# Editing a helical minibinder against a glutaredoxin

The starting design was a 67-residue minibinder that laid two helices across a glutaredoxin from a Chlamydiia bacterium.

Target sequence: MEDEHRPILILYYSPSCPFSRKVLDFIESQKLEIPLKNIEEDPNSSEELLHLGGKSQVPCLFIDGKPLYESQDIIDWLSEKKDLLK

Starting binder: SRRIRSLKRQMNRVTDVMDVVQRRMRRNAAAGRLGDAADDARLFNALHRRWLYLLRLLNEQEARERQ

A model of the two together, with the target as the first chain:
């Protein structure tokens, strides 16, 4: 009756970033199905992150259109919600 | 709001397809079907642009409703 359903998720990441890999490793270990946007594939992604999220920084998890930065905060959020995401 | 809920539903559909396409891309790449993987990568990027467009509309609608 509220809009409580599966959150809208996209993770922005860079494969060369150790903090991004930490989040990716967690996602894989928990078998979470989340779209993963590799910013190294798209040269405009850093500017998009700055404009949409306020920082041109990865990892960044967008949750219902709102950015969450910092790898540990992302992991904590995912860990808390993992049963909803499976 | 009815408009915000509709935008969120559309964004959910886009991210669901993005995840499916990305998993297919990985399977195609692992199987050596590199042309199919490249097609999947292009589709993923197009869906990401759709998501960006929907996000802009959502942000605008949320700002409008705060006023």
């Amino acid at each position: 009756m509220e809009d409580e359903h599966r959150p809208i998720l996209i993770l922005y990441y860079s494969p060369s970033c150790p903090f991004s890999r930490k989040v990716l490793d967690f996602i894989e270990s928990q078998k979470l199905e989340i779209p993963l946007k590799n910013i190294e594939e798209d040269p405009n992604s850093s500017e998009e992150l700055l404009h949409l999220g306020g920082k041109s920084q990865v990892p960044c998890l967008f949750i219902d259109g709102k950015p969450l930065y910092e790898s540990q905060d992302i992991i904590d959020w995912l860990s808390e919600k993992k049963d909803l995401l499976k | 709001s009815r408009r915000i809920r509709s935008l969120k539903r559309q964004m959910n559909r886009v991210t669901d397809v993005m995840d499916v396409v990305q998993r297919r891309m990985r399977r195609n790449a692992a199987a050596g079907r590199l042309g199919d993987a490249a097609d999947d990568a292009r589709l993923f990027n197009a869906l990401h642009r759709r998501w960006l467009y929907l996000l802009r509309l959502l942000n605008e609608q949320e700002a409008r409703e705060r006023q």

Helix 1 ran over the target's Ile8, Ile10 and Pro35, forming salt bridges to Arg6 and Glu33 and hydrogen bonds to exposed backbone. Helix 2 covered the target's strand residues Ile10, Tyr12, Lys37 and Phe62 and reached Glu48 and Leu52 on a neighboring helix. All structures and outcomes here were computed, and none was tested by experiment.

Each mutant was made from, and compared with, the best design so far, called the incumbent.

## N12Y, D19E and Q22Y

The binder's Asn12, Asp19 and Gln22 hydrogen-bonded to the target backbone at Arg6, Ile34 and Leu36, respectively. With all three replaced, predicted affinity was far lower. The binder moved, with Tyr12 bonding to target Asp25, Glu19 meeting target Phe19 and Lys22, and Tyr22 finding no steady partner. Disrupting the backbone bonds probably undid the original placement, though no single edit could be blamed.

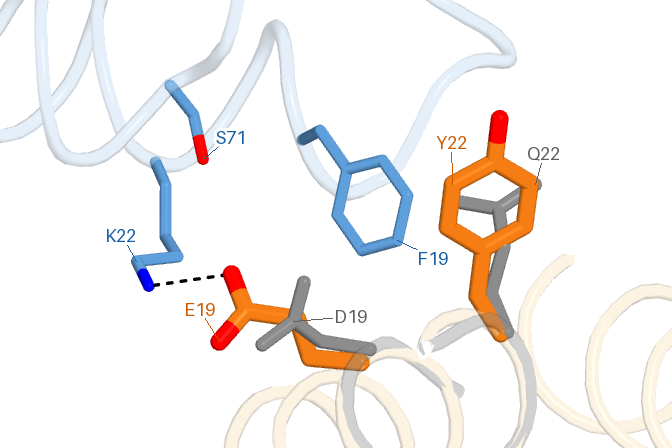
D19E and Q22Y near target Phe19, Lys22 and Ser71, with the old binder overlaid on the new pose (old side chains gray, new ones orange, target residues blue). Dashes in these pictures mark polar contacts in a single prediction; the text follows the consensus of the predictions, so the two can differ.

## M18A, D19E and L52N

Binder Met18 rested against target Ile10 and Pro35, and Asp19 lay beside target Glu33. The binder's Leu52 only grazed the target's Tyr12, Glu48 and Leu52. This mutant scored far below the incumbent and could not be placed with confidence. Alanine may have left a hydrophobic gap, while glutamate kept a negative charge near Glu33.

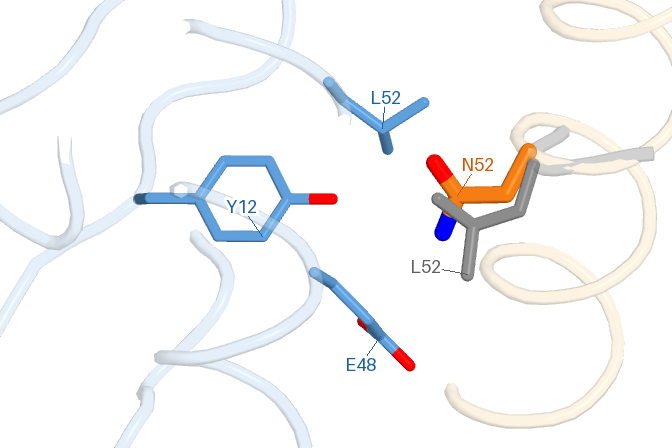
L52N overlaid on the earlier pose, with target Tyr12, Glu48 and Leu52.

## N12D, D36L and R49M

In the binder, Asn12 bonded to the backbone of target Arg6, Asp36 had no steady contact, and Arg49 formed salt bridges with target Asp42 and Glu48. The calculation strongly disfavored the mutant and gave no reliable placement. Losing the amide's hydrogen-bond donor or the arginine's charge could each have contributed.

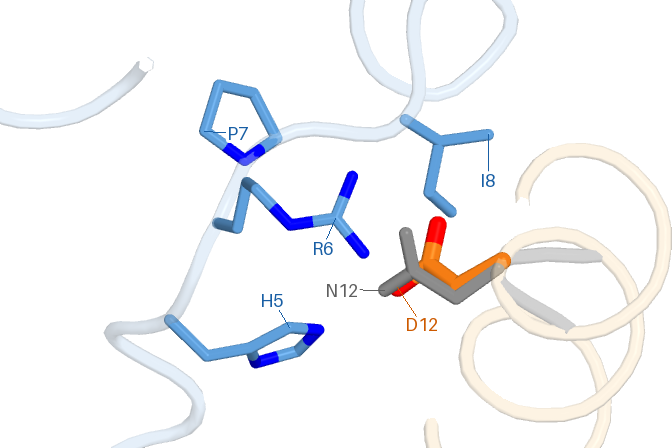
N12D overlaid on the earlier pose, with target His5, Arg6, Pro7 and Ile8.

## R26T

Arg26, on binder helix 1, only brushed target Leu36. Threonine there gave a much lower predicted affinity and left the pose uncertain. So faint a contact did not explain the loss, although the poor helix-forming tendency of threonine may have mattered.

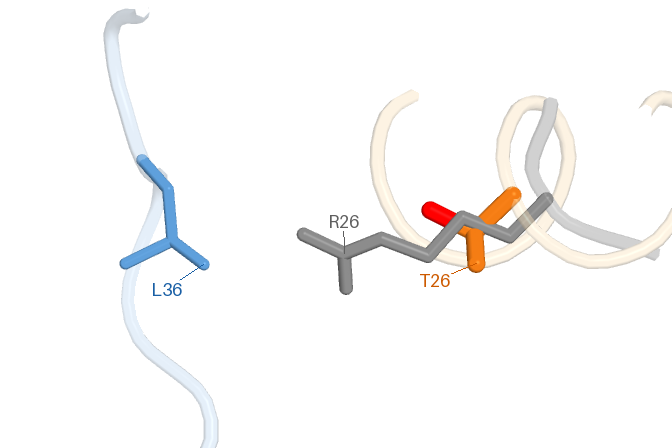
R26T overlaid on the earlier pose, with target Leu36.

## D16E, H48Q and R49M

Binder Asp16 paired with target Arg6, and binder Arg49 with target Asp42 and Glu48. His48 hydrogen-bonded to target Tyr12 and leaned on target Lys37. The three edits together scored far below the incumbent, and no dependable pose emerged. D16E preserved charge, so losing the histidine ring or the arginine's salt bridges seemed the likelier cause, but the effects were not separated.

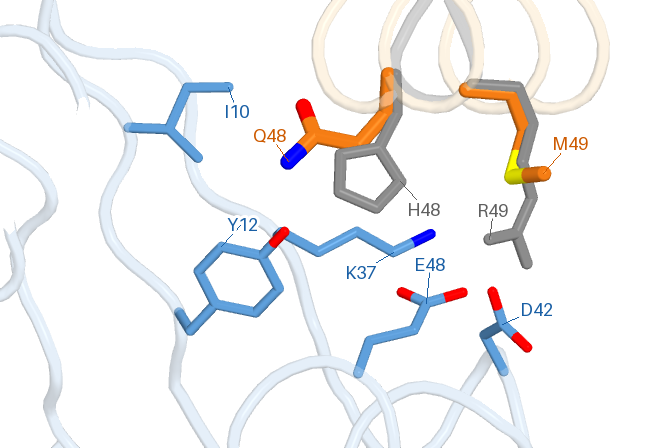
H48Q and R49M overlaid on the earlier pose, with target Ile10, Tyr12, Lys37, Asp42 and Glu48.

## K8E, L52K and L55F

Binder Lys8 lay against target Ile8, and binder Leu52 sat at the fringe of the interface. Leu55 nestled against the target's Leu52, Phe62 and Gly65. Predicted affinity was far lower for this mutant, whose position was unresolved. Phenylalanine may have crowded the leucine's site, or the altered charges may have been poorly tolerated.

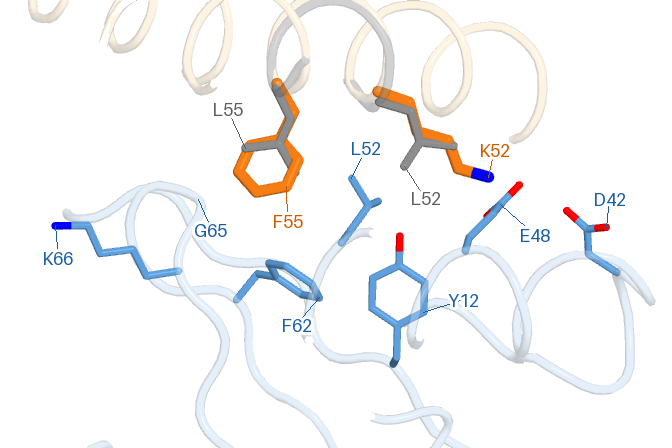
L52K and L55F overlaid on the earlier pose, with target residues including Glu48, Leu52, Phe62 and Gly65.

## L55E

This edit put a carboxylate where binder Leu55 met the target's Leu52, Phe62 and Gly65. The mutant scored below the incumbent. It adopted another pose, in which Glu55 formed a salt bridge with target Arg21. The cost of burying a charge against nonpolar side chains probably drove the move.

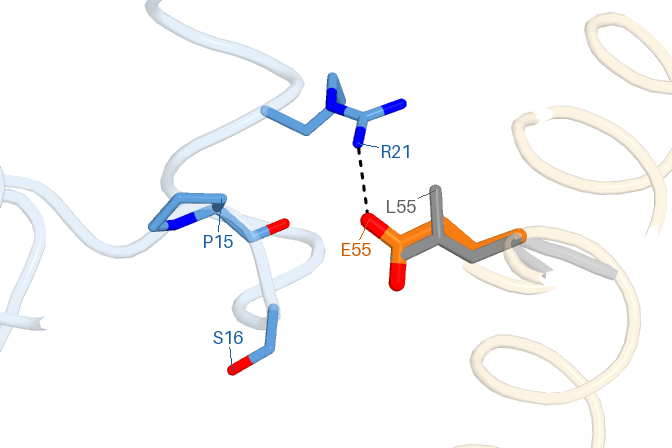
L55E with target Pro15, Ser16 and Arg21, the old binder overlaid on the new pose.

## W51G

The binder's Trp51 spread its ring over target Ile10, Tyr12 and Phe62. Glycine was disfavored by the calculation. The binder shifted, leaving Gly51 in glancing contact with target Pro18. The edit removed a broad hydrophobic surface and may also have loosened helix 2.

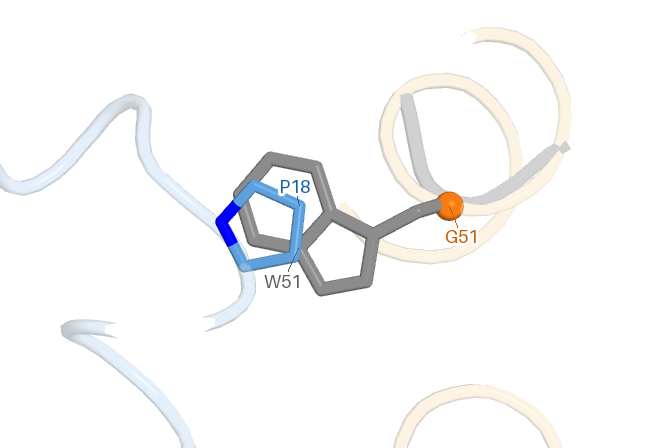
W51G with target Pro18, the old binder overlaid on the new pose.

## D19N

Binder Asp19 bonded to the backbone of target Ile34 and touched Pro35 and the similarly charged Glu33. With asparagine, predicted affinity was far higher, and this mutant replaced the starting design as the incumbent.

Asn19 hydrogen-bonded to the backbone of target Glu33 and fitted against Glu33, Ile34 and Pro35. Because asparagine is nearly the same shape as aspartate but neutral, relief of charge repulsion was the likely reason. Elsewhere in the binder, Arg5 gained a salt bridge to target Asp3, Thr15 reached target Pro35, and Gln22 added a bond to the backbone of target Ile34, while Asn12 lost touch with target Ile8.

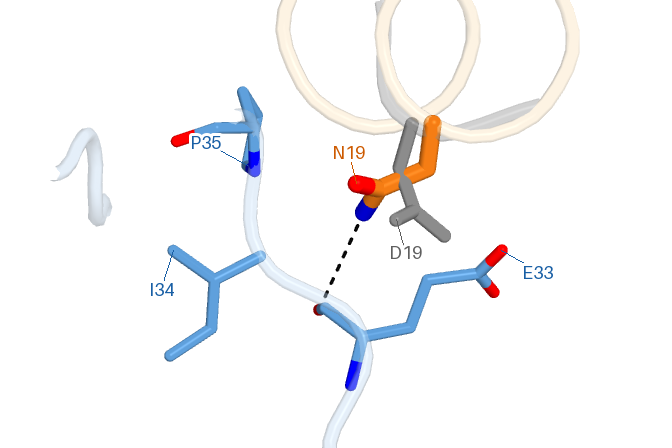
D19N with target Glu33, Ile34 and Pro35.

## Q22K

In the new incumbent, Gln22 hydrogen-bonded to the target backbone at Ile34 and Leu36. The lysine mutant scored far lower and had no trustworthy pose. A glutamine amide can both donate and accept hydrogen bonds, whereas lysine's amine only donates, so it probably could not match this stretch of backbone.

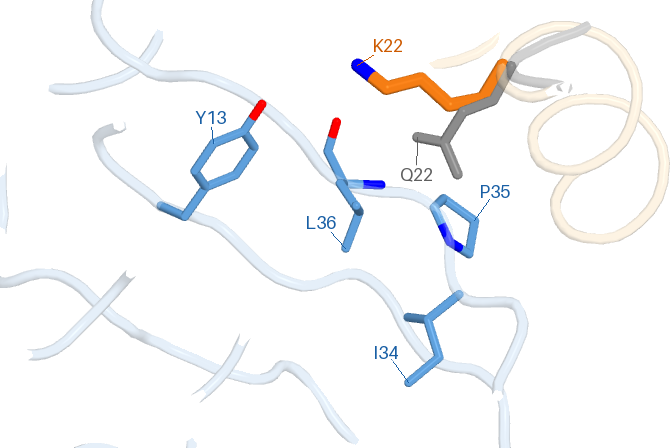
Q22K overlaid on the earlier pose, with target Tyr13, Ile34, Pro35 and Leu36.

## N12Y

Binder Asn12 held the backbone of target Arg6 through a hydrogen bond. Tyrosine in its place was strongly disfavored. The ring lay against target Arg6 and Ile8, but the bond was gone, as were the contacts of binder Arg5 with target Asp3 and binder Phe44 with target Lys37. Added bulk apparently could not substitute for a well-placed amide.

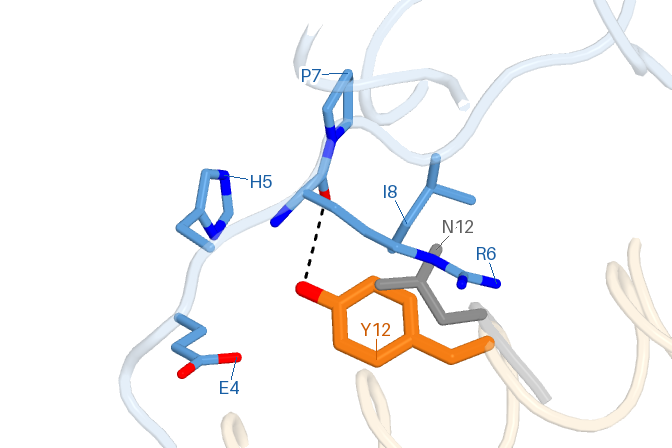
N12Y with target Glu4, His5, Arg6, Pro7 and Ile8.

## K8F, M11K and R26L

The binder's Lys8 and Met11 both touched target Ile8, with Lys8 also reaching His5, while binder Arg26 skimmed target Glu28 and Leu36. Predicted affinity fell steeply, and the mutant could not be reliably positioned. Trading methionine for a charge beside Ile8 was a plausible cause, though Arg26 had already proved sensitive on its own.

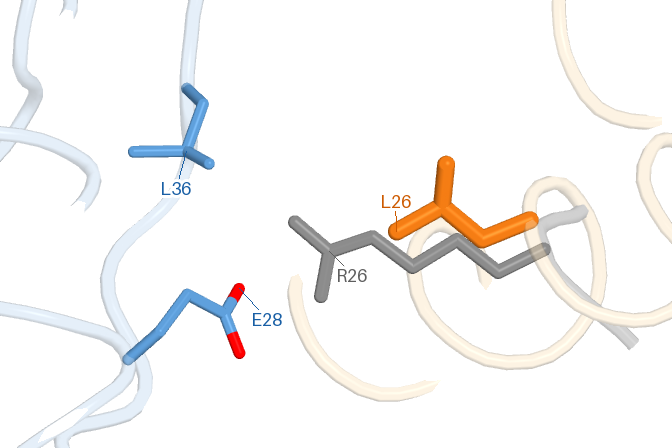
R26L overlaid on the earlier pose, with target Glu28 and Leu36.

## D16Y

Asp16 of the binder formed a salt bridge with target Arg6. The tyrosine mutant scored far below the incumbent. Tyr16 made no lasting contact, and although binder Asn12 regained target Ile8, binder Arg5 and Phe44 let go of target Asp3 and Lys37, respectively. The charge pair probably helped to hold helix 1 in register.

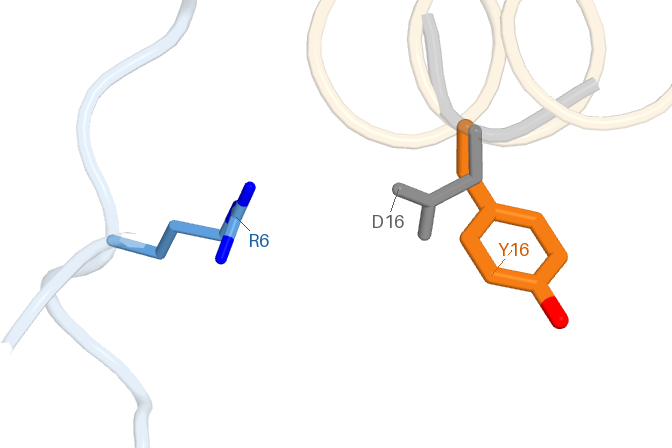
D16Y with target Arg6.

## L7I, N19I and N45R

Binder Leu7 had no steady target contact, Asn19 bonded to the backbone of target Glu33, and Asn45 hydrogen-bonded to target Lys37. This mutant scored above the incumbent, and all three edits were carried forward.

Ile19 gave up the hydrogen bond but still sat against target Glu33, Ile34 and Pro35. Ile7 found no steady partner, Arg45 only grazed target Lys37, and binder Arg5 lost its salt bridge to target Asp3. A nonpolar fit at position 19, still free of repulsion, may have outweighed these losses, but no edit was tested alone.

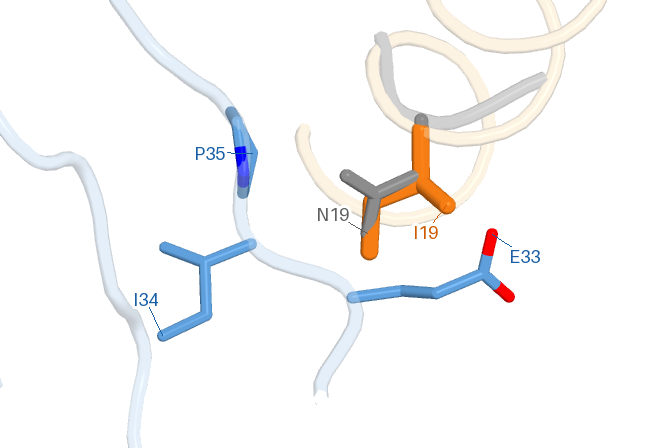
N19I with target Glu33, Ile34 and Pro35.

## L55E in the Ile19 background

Binder Leu55 now rested on the target's Leu52 and Gly65. Changing it to glutamate made predicted affinity far lower, and no convincing pose was found. As before, a charge seemed ill suited to this nonpolar patch.

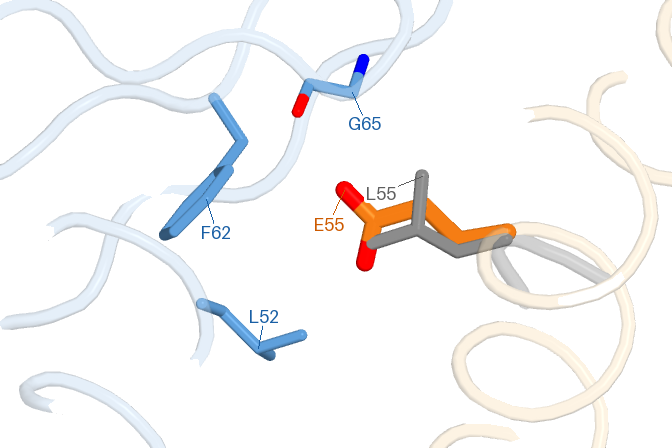
L55E overlaid on the earlier pose, with target Leu52, Phe62 and Gly65.

## Q22A, R26N and E62D

Binder Gln22 bonded to the backbone of target Ile34 and Leu36, Arg26 lightly touched that same leucine, and Glu62 paired with target Lys66. The calculation heavily disfavored the mutant. In a changed pose, Ala22 met target Ile8, Asn26 brushed target Asp64 and Lys66, and Asp62 had no steady partner. Loss of the glutamine's backbone bonds would agree with Q22K, though the other edits may have shared the blame.

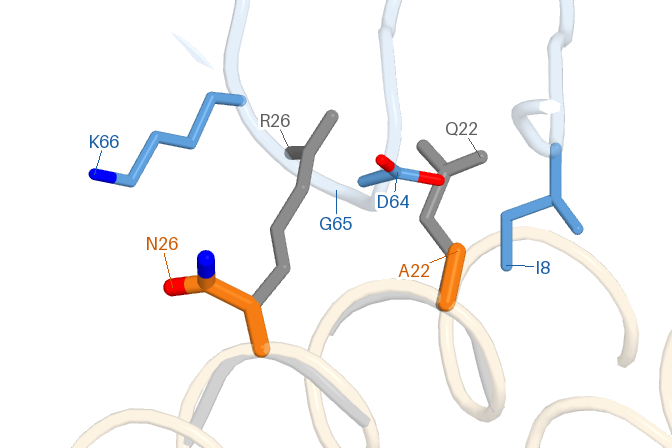
Q22A and R26N with target Ile8, Asp64, Gly65 and Lys66, the old binder overlaid on the new pose.

## The final design: L7I, D19I and N45R

The best design overall carried L7I, N45R and, by way of asparagine, D19I. Its predicted affinity was far higher than that of the starting design, and its interface was modelled with confidence.

Final binder: SRRIRSIKRQMNRVTDVMIVVQRRMRRNAAAGRLGDAADDARLFRALHRRWLYLLRLLNEQEARERQ

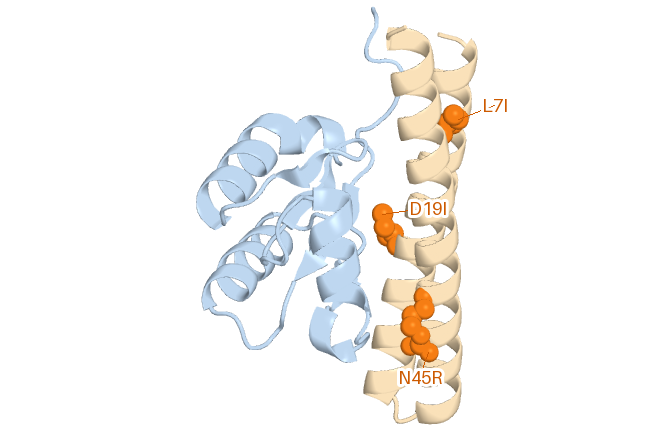
The final complex, with the target pale blue, the binder pale orange and side chains that differ from the start as orange spheres.

## What this target wants from a binder

The predictions favored hydrophobic cover over the target's strands and their surroundings. Binder Met11, Thr15, Met18 and Phe44 together covered target Ile8, Ile10 and Pro35. Single edits supported a large side chain such as tryptophan at binder position 51, over target Ile10 and Phe62, and a nonpolar one such as leucine at 55, beside target Leu52.

Around this core, the calculation favored amides at binder positions 12 and 22 to bond with the target backbone, and aspartate at 16 to pair with target Arg6. Arginine at 26 was also preferred, for reasons its contacts did not reveal. The clearest gain came from a neutral residue at binder position 19, next to target Glu33: asparagine on its own, or isoleucine alongside other edits.

The predictions argued against a negative charge at binder position 19 or 55, against stripping away the tryptophan, and against exchanging the amides at 12 and 22 for bulkier or charged groups.